A binder for this site on Staphylococcus mevalonate kinase had to solve a problem of mixed chemistry. Strands and neighbouring helices presented hydrocarbon and aromatic side chains alongside charged ones, and covering the first kind without depriving the second of water or a partner required careful placement. The binder was a nanobody, with three binding loops (CDR1 to CDR3) on a supporting framework. All structures and binding outcomes here came from computation, not from experiment.

The target sequence was: MKTLSLDGYMVVIDTGVKGSTRQAVEDVHKLCEDPQYMSHVKHIGKLVLRASDVIEHHNFEALADIFNECHADLKALTVSHDKIEQLMKIGKENGAIAGKLTGAGRGGSMLLLAKDLPTAKNIVKAVEKAGAAHTWIENLGG

The starting nanobody was: DVQLQASGGGSVQAGGSLRLSCVASQNIDLSLLVGWYRQVPGSQRERVALIIDDLIFYAGSVEGRFTISRDNAKNSIYLQMNNLKPEDSAVYYCRAADGGEYWGQGTQVTVSS

Predicted complex (target, then binder):
């Protein structure tokens, strides 16, 4: 029986940066008094719903697009961090096709997508050299 | 002393349902990665369901029958198992990872014909 799971890998990264989750949430609340910033929050909500469908239909490339769009919205909402952007760049230079921060932002964790295990391992090696605190590789096809 | 306490297993006939629960110690954050795995003696532990951030992944053999969920207020992870089959019989383990990796002690699920 052929599995209908996603063919791809997720690299989960604890950046080691301790940010203020309360401060990030408060700053986003203030920004969203302006409709321009609220549109980013609404778009993220639509991307989360679309991601569920994309995962159910096993479309890894569409999931990668969603990750990159979601990260751009999160950056616009000021919840990224220099370390997250550094590790994003390093990951993409080592073959990641997409990435996004996770949680409240300004530190904490981030996710990168890779097409195969050798690529995921190269990403882990590179981000660990750059100071990532912990990394995991999850087989999404599993 | 157990950092993830799994429960809810038992014996049920094929077609039945069970709900597994996993209660985490308060120092364990369930927000990044949580999952349920299962293992039959003599086989490798296999992933059943996984939540990473807000994304949910299922093994193909359980998709449509099992539902993973998390309740941060109760610091708990759940697995609702419907339309159970004899091949679902296994010890089920919960997992959480956020700065460290934690596993429950396991709960036995037995599905009879």
């Amino acid at each position: 029986m052929k599995t209908l799971s996603l063919d791809g890998y997720m690299v989960v990264i604890d950046t080691g940066v301790k940010g203020s989750t309360r401060q990030a949430v408060e700053d986003v609340h203030k920004l969203c008094e302006d409709p321009q910033y609220m549109s980013h929050v609404k778009h993220i909500g639509k991307l989360v719903l679309r991601a569920s469908d994309v995962i159910e239909h096993h479309n890894f490339e569409a999931l990668a697009d969603i990750f990159n769009e979601c990260h751009a919205d999160l950056k616009a909402l000021t919840v990224s961090h220099d370390k997250i952007e550094q590790l994003m760049k390093i990951g993409k230079e080592n073959g990641a096709i997409a990435g996004k921060l996770t949680g409240a932002g300004r530190g904490g964790s981030m996710l990168l997508l890779a097409k195969d295990l050798p690529t995921a391992k190269n990403i882990v090696k590179a981000v660990e050299k750059a100071g990532a605190a912990h990394t995991w590789i999850e087989n999404l096809g599993g | 002393d157990v950092q993830l306490q799994a429960s809810g297993g038992g014996s049920v006939q094929a077609g039945g349902s069970l709900r597994l629960s996993c209660v985490a110690s308060q120092n364990i954050d369930l927000s990044l990665l949580v999952g349920w795995y299962r293992q039959v003696p003599g086989s490798q532990r296999e992933r059943v369901a996984l939540i990473i951030d807000d994304l949910i992944f299922y093994a193909g053999s359980v998709e449509g029958r099992f539902t993973i969920s998390r309740d941060n207020a109760k610091n708990s992870i759940y697995l609702q198992m419907n339309n159970l089959k004899p091949e679902d019989s296994a010890v089920y383990y919960c997992r959480a990872a956020d700065g460290g990796e934690y596993w429950g002690q396991g709960t036995q699920v037995t599905v009879s014909s």

Numbering ran sequentially along each chain, without an antibody scheme. At the outset, the binder's CDR1 rested Leu32 against the target's Val12, Ser109 and Trp136, and Leu33 against Glu138. In CDR2, Leu50, Ile52, Leu55 and Phe57 supplied nonpolar contacts, while Asp53 formed a salt bridge with the target's Lys100. In CDR3, Arg95 paired with the target's Glu138, Ala97 touched Trp136, and Gly99 made a backbone hydrogen bond to His134. Each step began from the best design so far and was judged against it.

Introduced into CDR2, tyrosine in place of Leu55 improved the predicted affinity. The leucine had touched the target's helical residues Ile55 and Phe67. Tyrosine kept these and also reached Ala51, Lys100 and Leu111, spanning helices and strands. Its broad ring probably filled this largely nonpolar space more completely, outweighing the loss of a hydrogen bond from the binder's Asp53 to the target's Thr102. Tyr55 was carried forward.

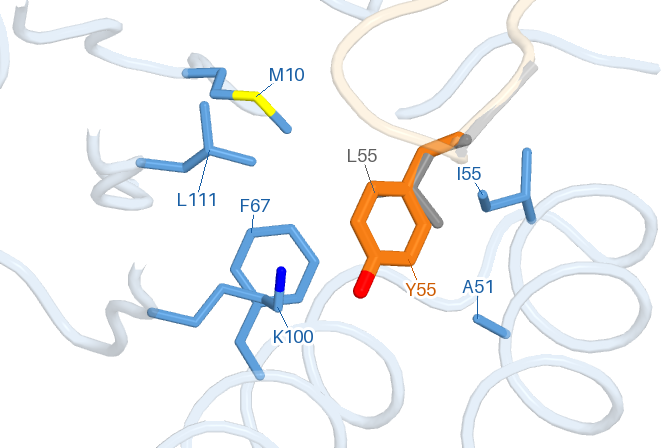
Tyrosine in place of Leu55 near the target's Ala51, Ile55, Phe67, Lys100 and Leu111, with the old side chain gray, the new one orange and target residues blue. Here and below, any dashes link polar atoms that lie close in one sampled model; a bond that most other predictions lack is treated as absent in the text.

With tyrosine in place of Ile52, also in CDR2, affinity was expected to fall sharply. Isoleucine had nestled against the target's Met10, Leu111 and Glu138, whereas the variant could not be placed reliably on the target. The likely lesson was that an already snug position had no room for a long, rigid ring. Ile52 stayed.

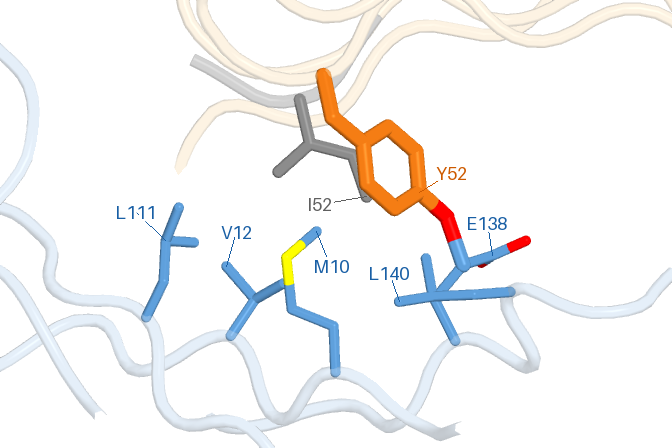
Tyrosine in place of Ile52, with the target's Met10, Leu111 and Glu138.

Phenylalanine in place of Leu50, together with histidine in place of Tyr55, was predicted to be highly unfavorable for binding. Leu50 had by now only grazed the target's Glu138, and phenylalanine leaned on Leu140 instead. Histidine retained the target's Ile55 and Phe67 but gave up Ala51, Lys100 and Leu111. The smaller, more polar ring was a plausible culprit, though the two substitutions could not be separated. Neither was kept.

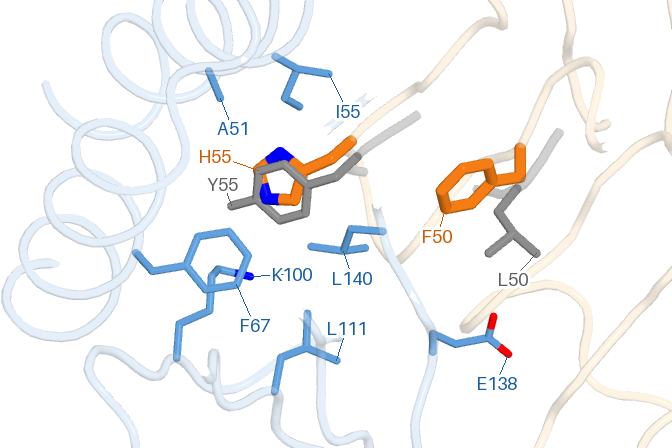
Histidine in place of Tyr55 and phenylalanine in place of Leu50, with the target's Ile55, Phe67, Glu138 and Leu140.

Glycine in place of Leu32 and tyrosine in place of Leu50 gave a severely compromised affinity in the model. Glycine, having no side chain, surrendered the target's Val12, Ser109 and Trp136 and merely brushed Gly103. Tyr50 lay against Trp136 and Glu138 and hydrogen-bonded to both, but the whole nanobody sat differently. Those bonds therefore belonged to another arrangement, rather than adding to the existing one, and the pair was dropped.

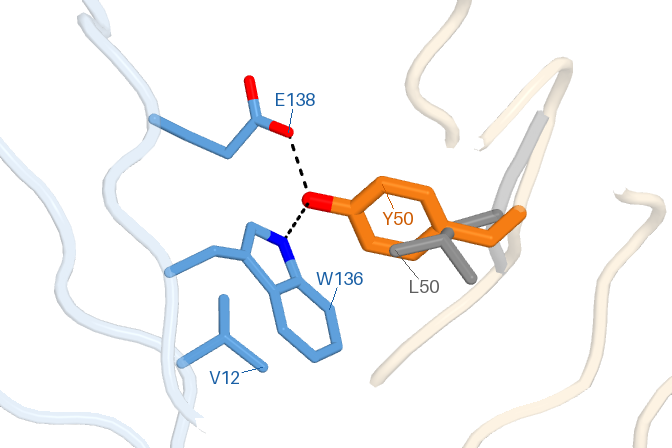
Tyrosine in place of Leu50 near the target's Val12, Trp136 and Glu138, with the old binder laid onto the new pose.

On combining glutamine in place of Asp53, leucine in place of Tyr55 and phenylalanine in place of Arg95, predicted affinity decreased steeply. No dependable binding geometry emerged. The substitutions removed the charges that had paired with the target's Lys100 and Glu138, along with the tyrosine ring. Since Leu55 had supported an interface at the start, the lost salt bridges were reasonable suspects, but neither was tested alone. The variant was discarded.

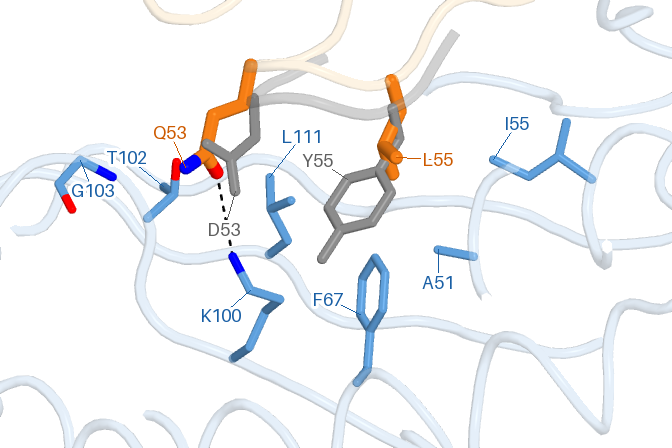
Leucine in place of Tyr55 and glutamine in place of Asp53, with the target's Ile55, Phe67, Lys100 and Thr102.

Isoleucine in place of Leu32 was essentially neutral for modelled binding. The isomer, which branches closer to the backbone, kept contact with the target's Trp136 but let go of Val12 and Ser109. A hydrophobic group of this size apparently mattered more than its exact shape. With nothing clearly gained, Leu32 remained.

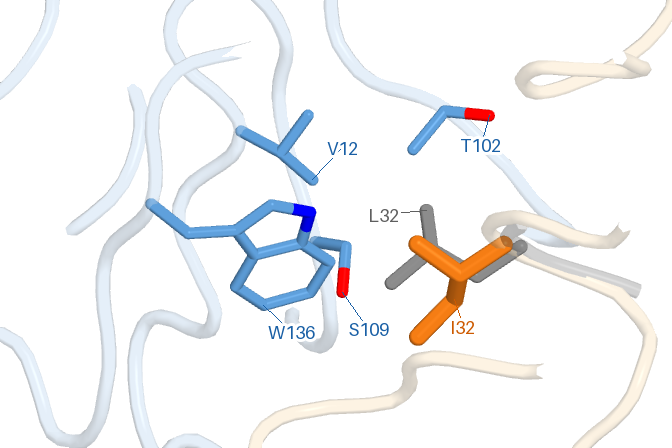
Isoleucine in place of Leu32, with the target's Val12, Ser109 and Trp136.

Introduced at the same position, asparagine in place of Leu32 greatly weakened the predicted affinity. It left the target's Val12 and Trp136 and only skimmed Thr102 and Ser109. Asparagine resembles leucine in outline, but its amide favors water or hydrogen-bond partners. Read beside the isoleucine result, this suggested that the patch needed nonpolar character, and leucine was again retained.

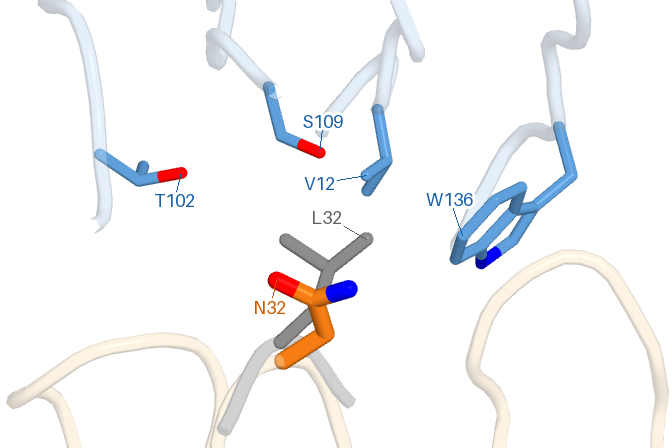
Asparagine in place of Leu32, with the target's Val12, Thr102, Ser109 and Trp136.

With tyrosine in place of Gly99 in CDR3, affinity was expected to stay about where it was. The backbone hydrogen bond to the target's His134 gave way to contact between the ring and Asp14. The exchange may have been roughly even, and it indicated that neither glycine nor that bond was indispensable. Gly99 stayed in the best design so far.

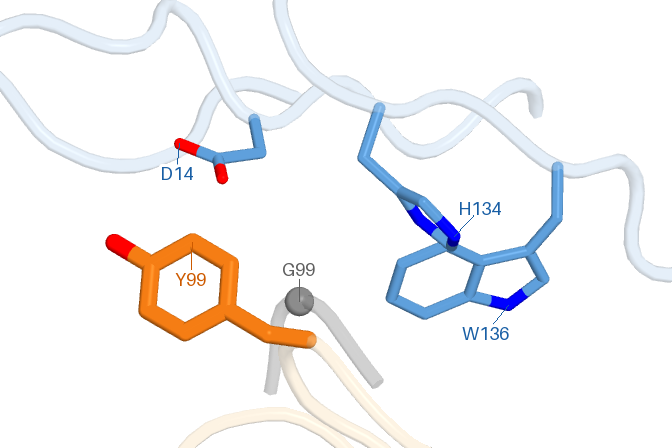
Tyrosine in place of Gly99, with the target's Asp14, His134 and Trp136.

Alanine in place of Tyr55, paired with threonine in place of Gly99, was computed to be very unfavorable for binding. The nanobody's position became uncertain. A methyl group could hardly cover the space from the target's Phe67 to Leu111 as tyrosine had. Position 99 had just accepted a large residue, which pointed suspicion at the alanine, although branched threonine might have strained CDR3. Both were set aside.

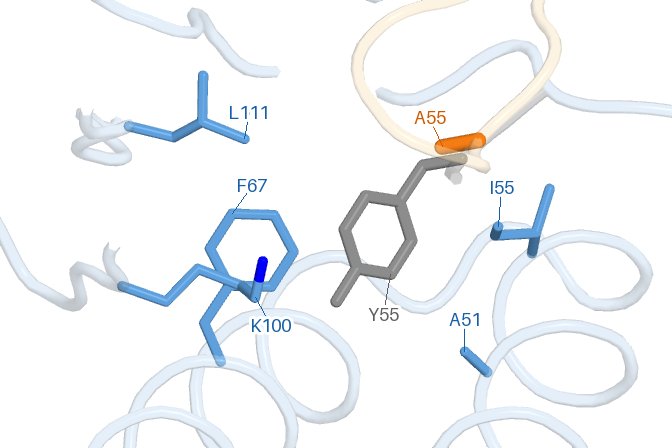
Alanine in place of Tyr55, with the target's Ala51, Ile55, Phe67, Lys100 and Leu111.

Arginine in place of Leu50 and lysine in place of Asp98 together gave a higher predicted affinity. Where leucine had scarcely reached the target's Glu138, arginine formed a salt bridge with it. Arg50 also hydrogen-bonded to the backbone of the target's Asn139, a role that the binder's framework Arg47 relinquished. In CDR3, Lys98 stayed peripheral like the aspartate, lightly touching the target's Asp14 and Trp136, and now Ser109. The contacts made arginine the likelier contributor, without proving it. Both substitutions were carried forward.

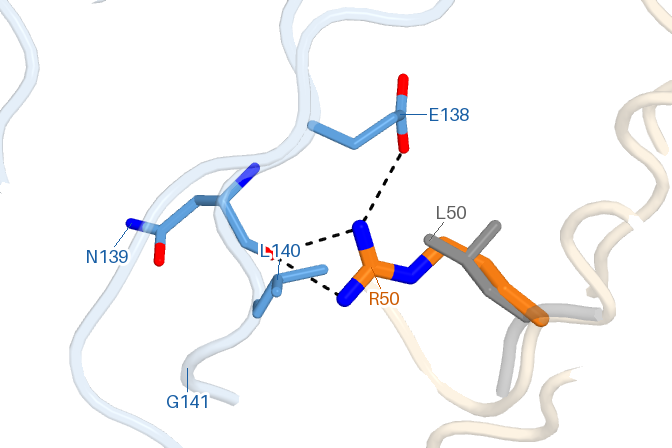
Arginine in place of Leu50, with the target's Glu138 and Asn139.

Given asparagine in place of Leu33 and aspartate in place of Tyr55, the expected affinity dropped heavily. The model offered no trustworthy placement. Leu33 had lain against the target's Glu138, and Tyr55 among mostly hydrophobic residues. Burying a short carboxylate there would probably be costly even with the target's Lys100 nearby, though the polar substitution in CDR1 may have shared the blame. Neither was adopted.

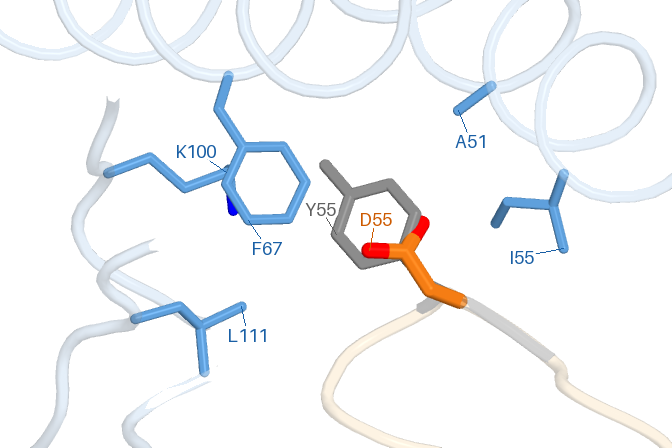
Aspartate in place of Tyr55 near the target's Ile55, Phe67 and Lys100, with the variant laid onto the earlier design's pose.

Alanine in place of Asp54, leucine in place of Ala97 and aspartate in place of Lys98 were jointly favorable for predicted binding. Asp54 had lacked a steady partner, whereas alanine met the target's helical Val48. Leu97 offered Trp136 a larger hydrocarbon surface than alanine had, and the backbone hydrogen bond from Gly99 to the target's His134 reappeared. The restored Asp98 made no lasting contact, suggesting that lysine had not been essential. Better nonpolar coverage was a plausible explanation, with no single substitution isolated. All three entered the best design so far.

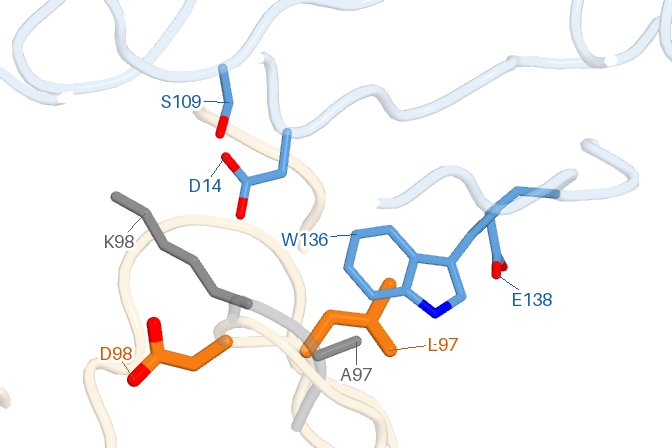
Leucine in place of Ala97 and aspartate in place of Lys98, with the target's Asp14, Ser109 and Trp136.

Introduced together, leucine in place of Arg50 and leucine in place of Phe57 compromised the modelled affinity. Position 50 lost its salt bridge to the target's Glu138, and the binder's Arg47 resumed the hydrogen bond to the Asn139 backbone. Phe57 had stretched across the target's Leu6, Ile55 and Leu140, but the smaller leucine reached only Ile55. Either loss could have explained the decline, so Arg50 and Phe57 both stayed.

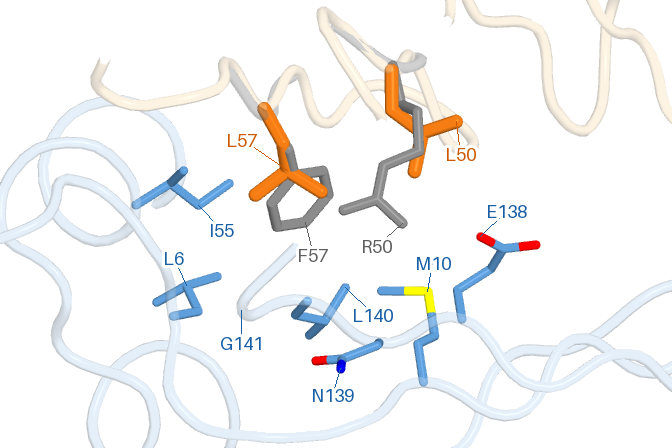
Leucines in place of Phe57 and Arg50, with the target's Leu6, Ile55, Glu138, Asn139 and Leu140.

With methionine in place of Leu33, asparagine in place of Gly99 and alanine in place of the binder's Gly100, affinity was predicted to decrease. Met33 preserved contact with the target's Glu138, and Ala100, like the glycine, only grazed Trp136. Asn99 traded the backbone hydrogen bond for glancing contacts with Asp14, His134 and Trp136. Tyr99 had lost that bond at no evident cost, so the contacts did not settle the cause, although replacing adjacent glycines may have restricted the loop. The set was dropped.

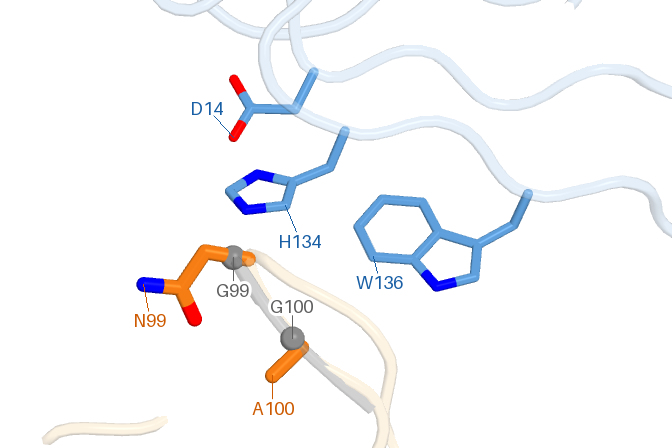
Asparagine in place of Gly99 and alanine in place of Gly100, with the target's Asp14, His134 and Trp136.

Tyrosine in place of Leu97 was unfavorable for computed binding. It still lay against the target's Trp136, now joined by the binder's Glu101, and Arg50 gained a hydrogen bond to the backbone of the target's Leu140. However, the binder's Ile52 lost contact with Glu138. The bulkier ring may have shifted the fit, though the contacts gave no clear explanation. Leu97 was retained.

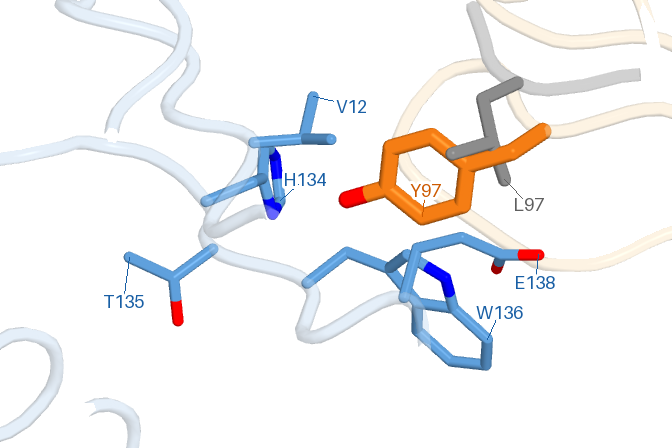
Tyrosine in place of Leu97, with the target's Val12, Trp136 and Glu138.

Introduced into CDR2, threonine in place of Ala59 left the predicted affinity about the same. Alanine had just brushed the target's terminal Gly142, and threonine found no consistent partner. Elsewhere, the binder's Leu32 picked up contact with Thr102. Position 59 seemed too peripheral to matter much, and alanine stayed.

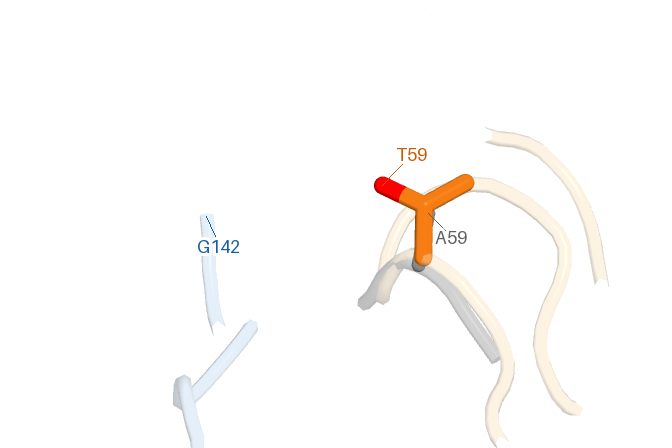
Threonine in place of Ala59, with the target's Gly142.

With tryptophan in place of Leu33, threonine in place of Arg50 and alanine in place of Gly99, expected affinity fell a long way. Tryptophan extended beyond the target's Glu138 to Val12 and Trp136. Short, uncharged Thr50, however, lost both the Glu138 salt bridge and the Asn139 hydrogen bond, while Ala99 lost the bond to His134. The wider coverage evidently did not compensate, and the indole might itself have crowded the interface. None was carried forward.

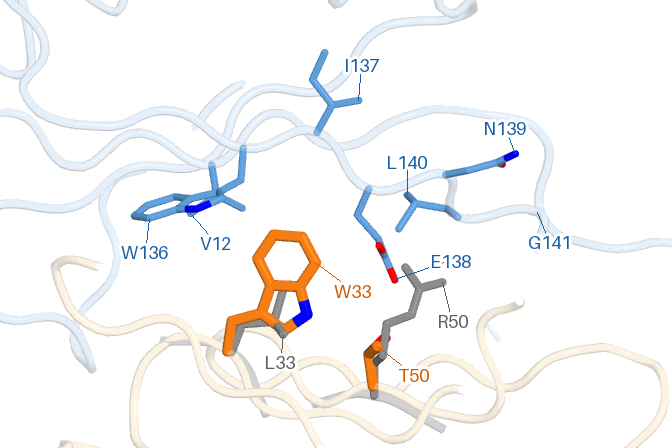
Tryptophan in place of Leu33 and threonine in place of Arg50, with the target's Val12, Trp136, Glu138 and Asn139.

The best design overall thus came from the step that introduced Ala54 and Leu97, and it also carried Arg50 and Tyr55. Its interface was modelled with confidence, and its predicted binding was far better than at the start.

Its sequence was: DVQLQASGGGSVQAGGSLRLSCVASQNIDLSLLVGWYRQVPGSQRERVARIIDAYIFYAGSVEGRFTISRDNAKNSIYLQMNNLKPEDSAVYYCRALDGGEYWGQGTQVTVSS

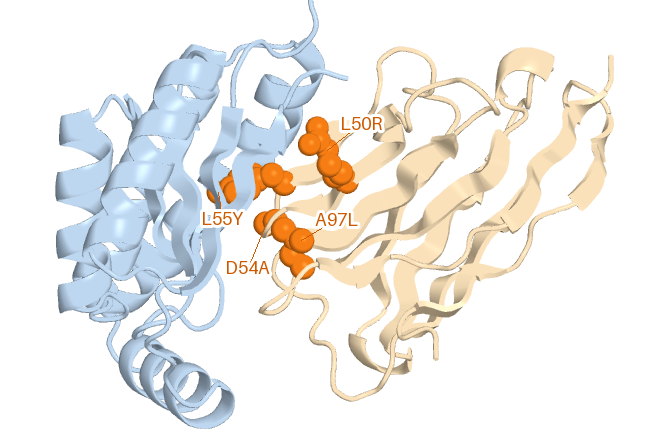
The final complex, with the target pale blue, the binder pale orange and side chains that differ from the start as orange spheres.

For this target, the predictions favored a hydrophobic CDR2 core flanked by complementary charges. Binder position 55 was best served by tyrosine, bridging the target's Ala51, Ile55, Phe67, Lys100 and Leu111. Position 52 suited a compact aliphatic residue against Met10 and Leu111, and position 32 needed leucine or isoleucine near Val12 and Trp136. With support only from combined substitutions, the models also favored phenylalanine at 57, leucine at 33, alanine at 54 beside Val48, and leucine at 97 on Trp136. They likewise favored Asp53 opposite the target's Lys100, and Arg50 and Arg95 around its Glu138. Positions 59, 98 and 99 appeared more forgiving. The things to avoid were tyrosine at 52 or 97, a polar amide at 32 and, less certainly, smaller residues at 55 or the removal of those salt bridges.